Researcher: The binder covers a stretch of β-sheet on the target, along with the N-terminal loop and a short helix nearby. The target is a Nitrospiraceae protein with a light-independent protochlorophyllide reductase subunit B-like C-terminal domain, and the binder is a 63-residue minibinder.

Target sequence: MMRCTCGSDFRCEVLEEWEDGQILLRYRCNRCGFRVGIETDDRKGGVLFDNPVWTDEARHRLERLPPYVGPLVRQDVEDYADRNGLTVISTDVMTEAGNQGMVSWHPEAKQRLSRVPGPVRAMARVELERTAQDRGLSEVTVELMEEIKARYFGMAAPRS

Starting binder: QRRRLRRRIRRLVRDPRLRRRLRRLLRFDEAYLRRLFPPDTDVYLYVFDPDDNFAGEEAVFQR

Modelled complex:
Amino acid sequence: MMRCTCGSDFRCEVLEEWEDGQILLRYRCNRCGFRVGIETDDRKGGVLFDNPVWTDEARHRLERLPPYVGPLVRQDVEDYADRNGLTVISTDVMTEAGNQGMVSWHPEAKQRLSRVPGPVRAMARVELERTAQDRGLSEVTVELMEEIKARYFGMAAPRS
Amino acid sequence: QRRRLRRRIRRLVRDPRLRRRLRRLLRFDEAYLRRLFPPDTDVYLYVFDPDDNFAGEEAVFQR
């Protein structure tokens, strides 16, 4: 807890990414107006926070995502961070989460996915990749696609 | 541009007499940070007055 000698608390106003894996946190005391900056490693700076925090750069990158994708990416990145004991979510953490969840696609599975209409395709891709990742699979296969369809629609038959 | 700002701030704090003055301006318990961070963590403080002028920098931990 960042407490000012005037008796009030400092509040974090800015969380910036600096070069070489450093972050700058800017705190300000609401009562006396003193500002303190803390520069430290992004992987260790999390000790200052009780809950996940996104750097200004990472939040901006997240906010630029399409509406149907942004919330899913946020959840995936926060899950990745939690699994790895990370509290500060930087753009590097976002990239790692994306790479960690990267699952290859068998060519036939990829072809079948391409036949799905745009918004449903994005959701299906995320769900299948997440399922493969959760099971420790490195590839989405037609078999996995058929299993997921059967689970939600009862059968792999064209009539659902 | 951020690298340039950091170099400028660090250059200003190299004077030992200035560093002692900056410690007197510190408005929170530096020892709190020492207890919170792992011992091999480099932590730097940047102190600004209420008018947003840079007042100084001090390394909290060094290896």

How do they meet?

Modeller: All structures and outcomes here are computed predictions, with no binding measurements behind them. A binder strand, Tyr44 to Phe48, pairs with the target's Arg35 to Glu39. A binder helix lies alongside, and N-terminal arginines reach the target's Trp18, Glu19 and Glu39. Each variant is compared with the parent sequence, the best design so far, and its changes carry forward only if it improves on that parent.

Researcher: What does tyrosine in place of the binder's Asp42 do?

Modeller: It is predicted to be tolerated. This loop residue hydrogen-bonds to the target's Thr40 through its backbone, which may leave room for other side chains, although the variant's pose is uncertain.

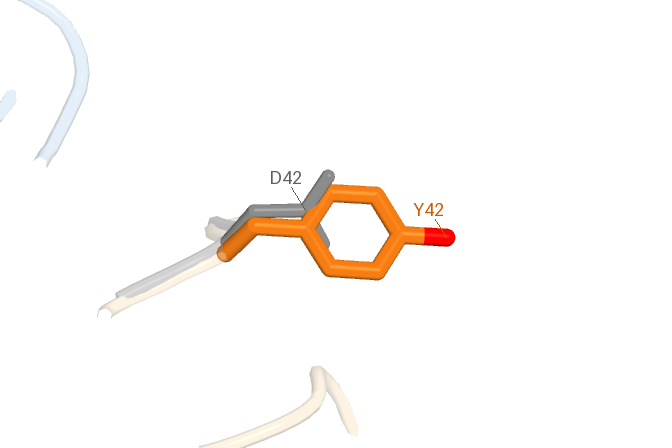
Tyrosine in place of Asp42, with no target residue near enough to draw; close-ups show old side chains in gray, new ones in orange and target residues in blue. Each close-up shows one of several predicted models, with close polar atoms joined by dashes; the discussion ignores those that don't recur across predictions.

Researcher: And threonine in place of Pro50?

Modeller: The prediction is essentially unchanged. Neither residue makes steady contact with the target from this loop, so there is probably little to lose.

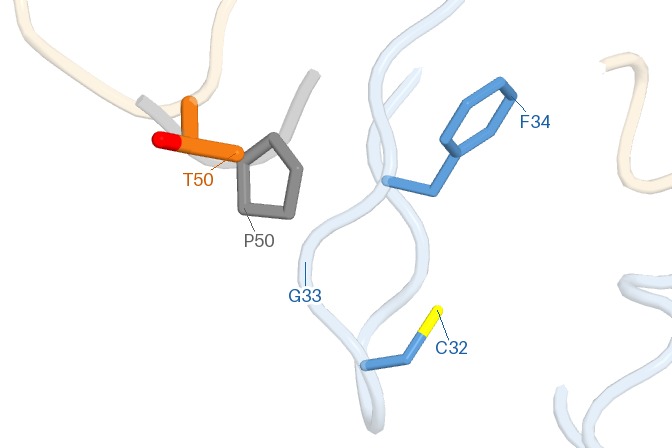
Threonine in place of Pro50, near the target's Cys32, Gly33 and Phe34.

Researcher: What about isoleucine in place of Leu36, with histidine in place of Val43?

Modeller: The pair is computed to be unfavorable. Helical Leu36 rests against the target's Val47 and Leu48, while Val43 only grazes Ile38 to Thr40. A β-branched isoleucine might fit less well, but the variant has no reliable pose and either change could be responsible.

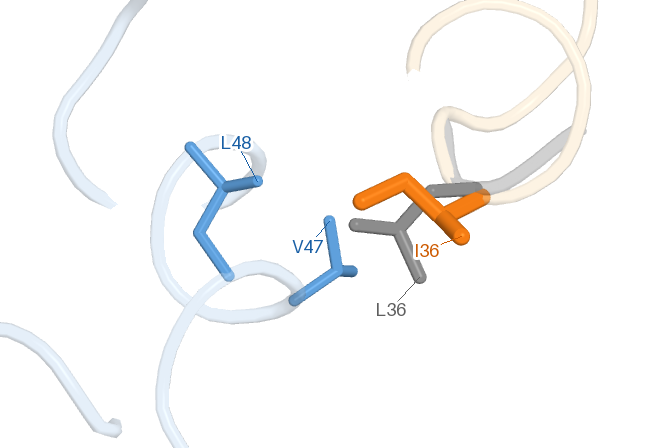
Isoleucine in place of Leu36, with the target's Val47 and Leu48.

Researcher: Suppose we put threonine in place of both Arg3 and Arg27, and isoleucine in place of Leu25?

Modeller: Together they are predicted to be tolerated. In the parent, Arg3 forms a salt bridge with the target's Glu19, and Leu25 brushes Phe34. Arg27 lies against Cys4 and Phe34 and shares a backbone hydrogen bond with Thr5. The new pose is too uncertain to say what survives.

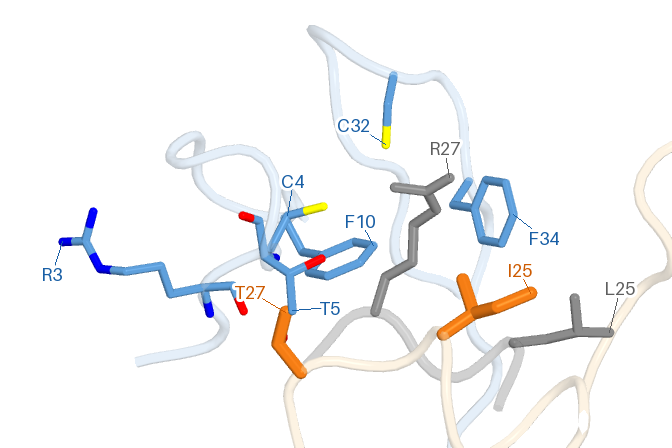
Threonine in place of Arg27 and isoleucine in place of Leu25, laid onto the parent's pose near the target's Cys4, Thr5, Phe10 and Phe34.

Researcher: How does histidine in place of Arg27 fare alone?

Modeller: It is computed to be neutral. The histidine cannot be placed reliably, but with threonine also accepted, arginine seems dispensable at this helix position.

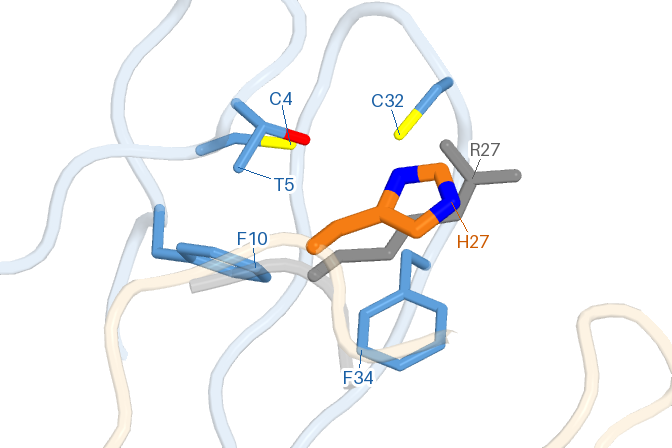
Histidine in place of Arg27, near the target's Cys4, Thr5 and Phe34.

Researcher: Take glutamine in place of Arg3, asparagine in place of Asp42 and valine in place of Phe48.

Modeller: That combination is predicted to be tolerated, again without a dependable pose. Glutamine cannot keep the salt bridge to the target's Glu19. Phe48 leans on the target's Arg35 and pairs with its backbone, and valine, which suits strands, could plausibly keep that pairing.

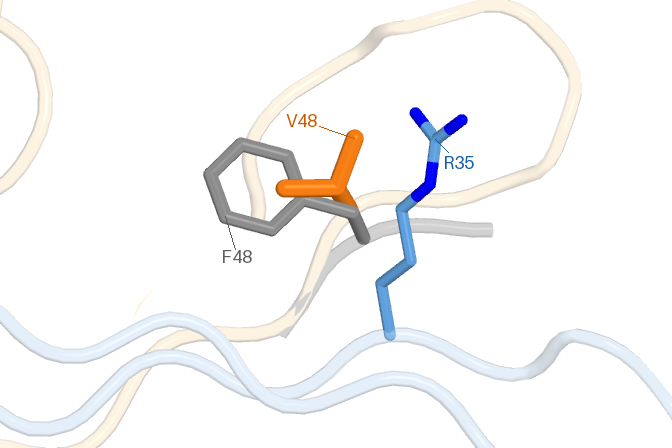
Valine in place of Phe48, beside the target's Arg35.

Researcher: What happens with tyrosine in place of Leu33?

Modeller: This change is predicted to be damaging. Leu33 reaches from the helix to the target's Ile38. A larger ring with a polar hydroxyl may fit that hydrophobic spot poorly, though no trustworthy pose confirms it.

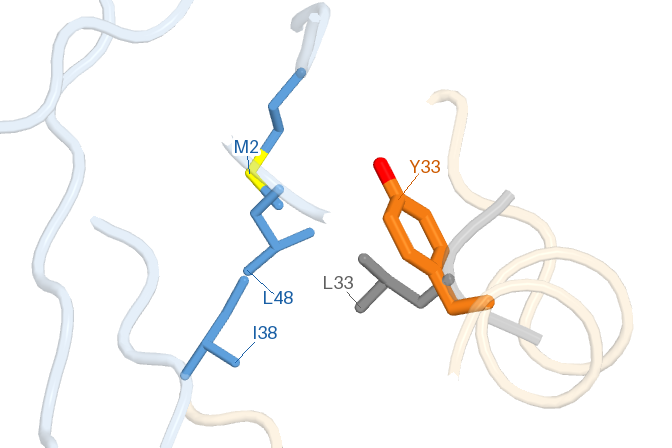
Tyrosine in place of Leu33, with the target's Met2, Ile38 and Leu48.

Researcher: And aspartate in place of Pro50, with glycine in place of Asp52?

Modeller: The pair is computed to be strongly favorable and gives the new parent sequence. Locally that is puzzling: position 52 loses its salt bridge to the target's Arg35, and Asp50 only skims that arginine. Elsewhere, the binder's Arg21 gains contact with Phe34, and Leu25 with Thr5 and Phe10, while its N-terminal arginines lose contacts with Trp18, Glu19 and Glu39. The helix may be better seated, but neither change can be credited alone.

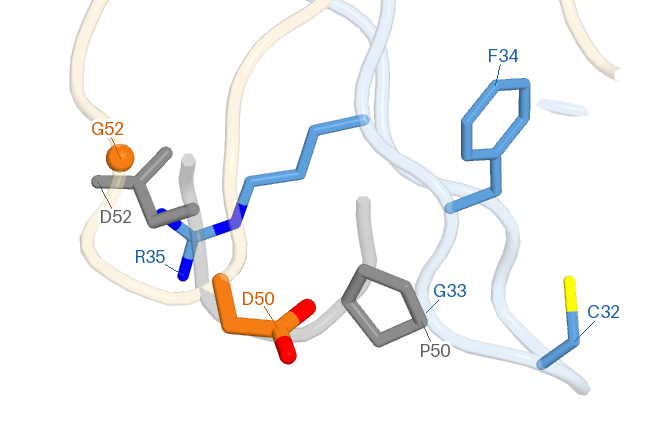
Aspartate in place of Pro50 and glycine in place of Asp52, near the target's Cys32 to Arg35.

Researcher: What of phenylalanine in place of Leu36, plus methionine in place of Asp40?

Modeller: These are predicted to be severely damaging, and the pose becomes unreliable. Leu36 sits against the target's Val47, where a ring might crowd, and methionine cannot replace Asp40's salt bridge to the target's Lys44. Either could account for the loss.

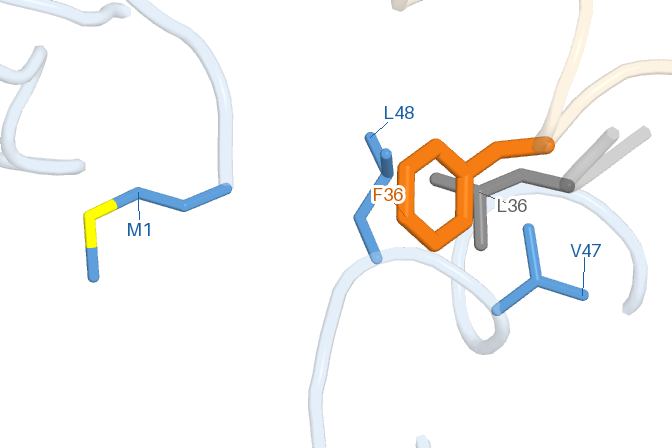
Phenylalanine in place of Leu36, with the target's Met1, Val47 and Leu48.

Researcher: What if glutamine in place of Arg3 is the only change?

Modeller: On this parent it is computed to be unfavorable. Arg3 hardly reaches the target's Asp20, and glutamine hardly reaches Glu19. However, some starting contacts return, while the new ones made by the binder's Arg21 and Leu25 disappear. Since glutamine was accepted in an earlier combination, its cost may depend on how the helix sits.

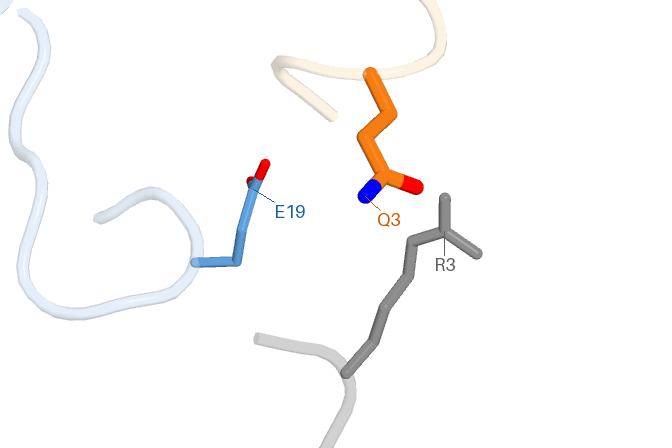
Glutamine in place of Arg3 near the target's Glu19, with the parent laid onto the new pose.

Researcher: How about glutamate in place of Asp29?

Modeller: It is predicted to be highly advantageous, and Glu29 enters the parent sequence. Both residues touch the target's Met2 and hydrogen-bond to its Arg3 backbone, though glutamate no longer packs against Arg3. The binder's Leu25 gains contact with Phe34, and Leu45 with Ile38. Glutamate is longer and better suited to helices, which may help the surrounding hydrophobic residues settle.

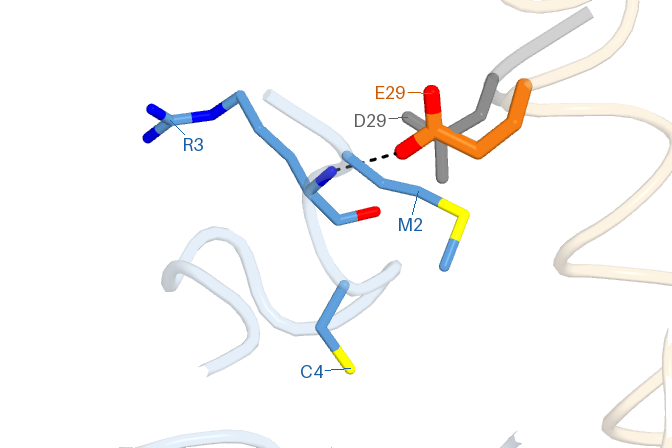
Glutamate in place of Asp29, with the target's Met2, Arg3 and Cys4.

Researcher: Consider aspartate in place of Arg7, glutamine in place of Arg8 and valine in place of Glu29.

Modeller: The set is predicted to be damaging. The arginines' faint contacts with the target's Trp18, Glu19 and Asp20 vanish, and removing positive charge near that acidic patch may hurt. Valine keeps contact with Met2 but loses the hydrogen bond to the target's Arg3. Other packing shifts both ways, so the cause is unresolved.

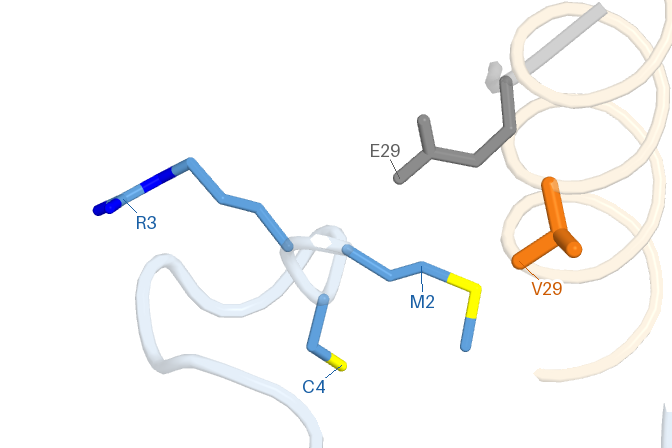
Valine in place of Glu29, with the target's Met2, Arg3 and Cys4.

Researcher: And valine in place of Glu29, alanine in place of Glu30 and aspartate in place of Gly52?

Modeller: This variant is computed to be strongly favorable and becomes the parent sequence. Val29 now packs against the target's Val36, a hydrophobic match, and the restored Asp52 forms salt bridges with Arg26 and Arg35. Position 30 has no steady contact before or after. The binder's Leu5 also engages Leu24 and Glu39, and Leu18 reaches Phe34, although a few other packing contacts go. Valine has now appeared in both a loss and a gain, so its value may depend on accompanying changes.

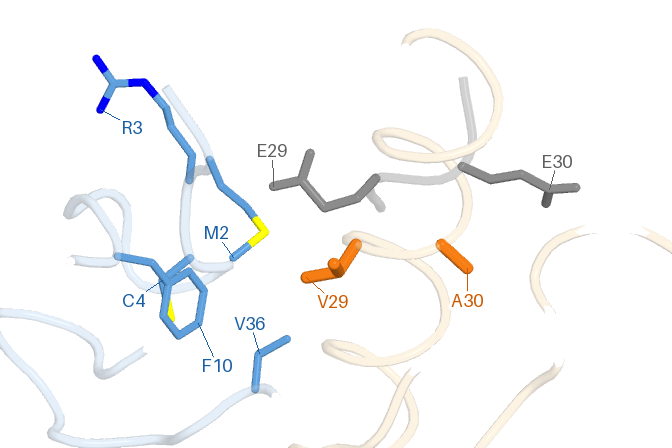
Valine in place of Glu29 and alanine in place of Glu30, near the target's Met2, Phe10 and Val36.

Researcher: What about isoleucine in place of Leu18, with glutamate in place of Asp50?

Modeller: The pair is predicted to be tolerated. Isoleucine still covers the target's Phe34, and glutamate keeps the Gly33 contact and the backbone hydrogen bond to Arg35. The binder's Arg4 gains a salt bridge to Glu19 without any overall benefit.

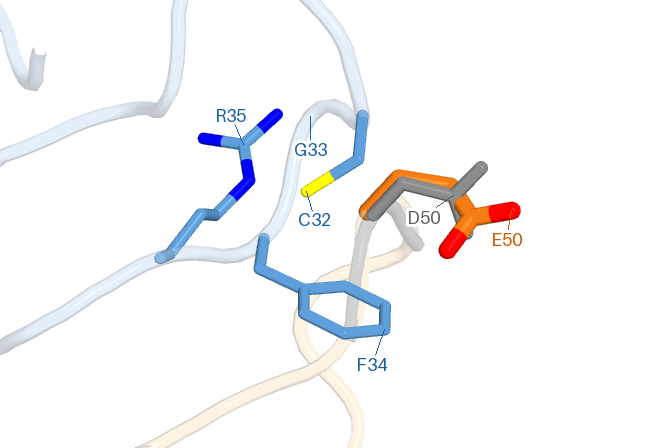
Glutamate in place of Asp50, beside the target's Gly33, Phe34 and Arg35.

Researcher: And valine in place of Leu22, with phenylalanine in place of Tyr32?

Modeller: Conservative as they look, they are computed to be very unfavorable. These helix positions still touch the target's Phe34 and Met2, respectively. The losses lie elsewhere: the binder's Leu5 loses its hydrogen bond to Glu39, Arg8 its salt bridge to Glu16, and Val29 its contact with Val36. A shifted helix is possible, but the local contacts do not explain it.

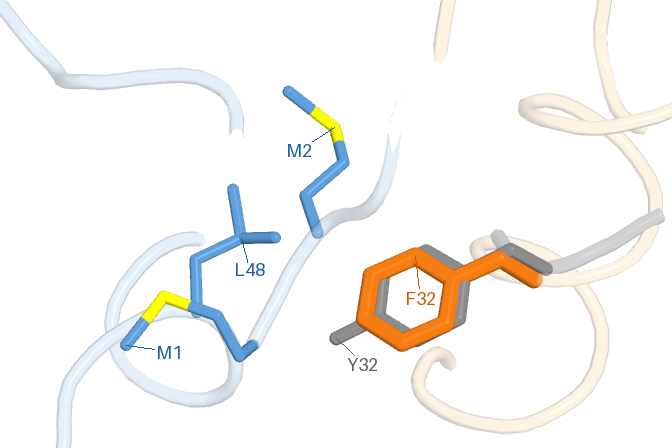
Phenylalanine in place of Tyr32, with the target's Met1, Met2 and Leu48.

Researcher: Suppose we have lysine in place of Arg2, phenylalanine in place of Arg3 and tyrosine in place of Phe37?

Modeller: The prediction is that these are damaging. Position 2 loses a marginal contact, and position 3 moves from the target's Trp18 to Glu39. Tyr37 hydrogen-bonds to the Lys44 backbone and keeps Val47, but gives up Phe37's packing against Thr40, Gly45 and Leu48. The hydroxyl may draw the ring out of its niche, although that change is not isolated.

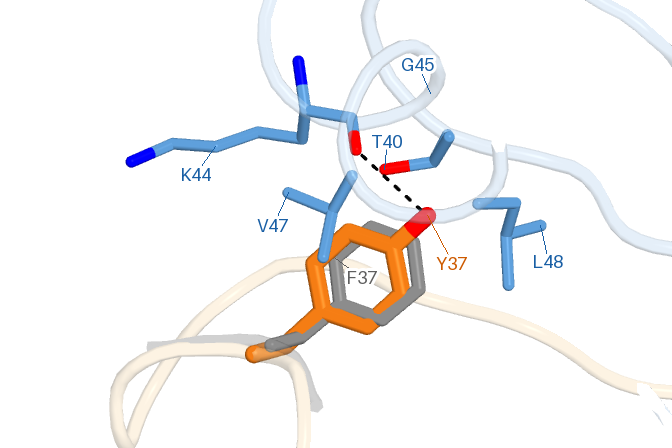
Tyrosine in place of Phe37, among the target's Thr40, Lys44, Gly45, Val47 and Leu48.

Researcher: How does isoleucine in place of Arg21 fare, with glutamate in place of Asp50?

Modeller: It is computed to make little difference. Isoleucine lies against the target's Phe34 as arginine does, suggesting that position 21 contributes nonpolar surface more than charge. Glu50 again preserves the Gly33 and Arg35 contacts.

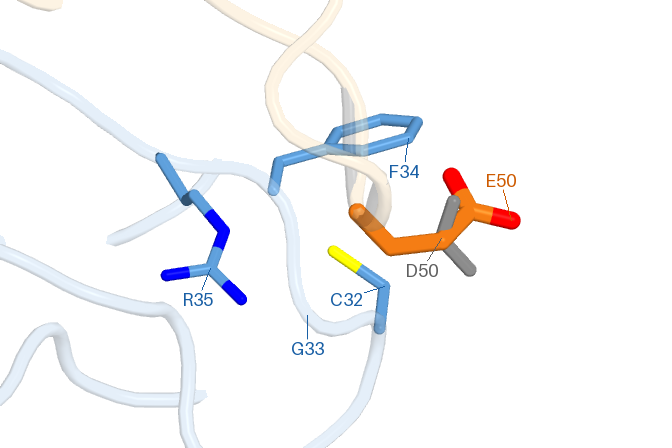
Glutamate in place of Asp50, near the target's Cys32 to Arg35.

Researcher: What about glutamine in place of Arg4, glycine in place of Leu22 and serine in place of Phe48?

Modeller: This variant is predicted to be highly damaging. Position 4 loses the target's Glu39, and glycine, a poor helix former, scarcely reaches Phe34. Serine keeps the backbone pairing with Arg35 but loses the ring's packing. Despite some new contacts, the binder's Leu5 and Arg8 also lose their holds. Lost hydrophobic surface is a plausible cause, but no single change can be blamed.

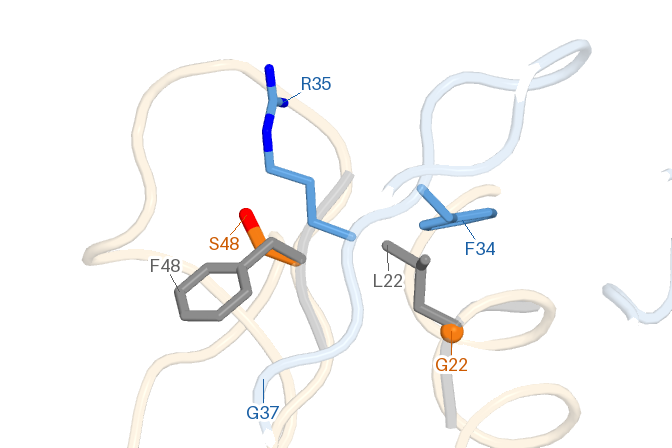
Serine in place of Phe48 and glycine in place of Leu22, with the target's Phe34, Arg35 and Gly37.

Researcher: Which design comes out best?

Modeller: The one with valine in place of Asp29, alanine in place of Glu30 and aspartate in place of Pro50, with Asp52 back as it began. It is predicted to be far better than the start, with a confidently modelled interface.

Final binder: QRRRLRRRIRRLVRDPRLRRRLRRLLRFVAAYLRRLFPPDTDVYLYVFDDDDNFAGEEAVFQR

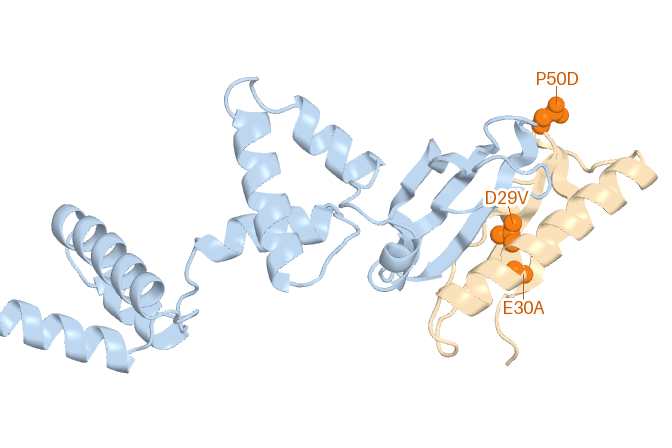
The final complex, with the target in pale blue, the binder in pale orange and side chains that differ from the start as orange spheres.

Researcher: So what does this target want from a binder?

Modeller: The predictions favor backbone pairing of the binder's Tyr44, Tyr46 and Phe48 with the target's Arg35 to Glu39, flanked by hydrophobic packing. Binder positions 18, 21, 22 and 25 cover Phe34, with isoleucine accepted at 18 and 21. Val29 meets Val36, Tyr32 meets Met2, Leu33 meets Ile38, and Leu36 and Phe37 cover Val47 and Leu48.

Around the edges, they favor complementary charge: binder Arg8 for the target's Glu16, Asp40 for Lys44, and Asp52 for Arg26 and Arg35. Position 50 takes either acidic residue.

They disfavor tyrosine at 33 and, once the helix is seated, glutamine at 3. Shrinking Leu22, replacing Leu36, adding a hydroxyl to Phe37 and removing Arg7 and Arg8 also look risky, although that evidence comes only from combined changes.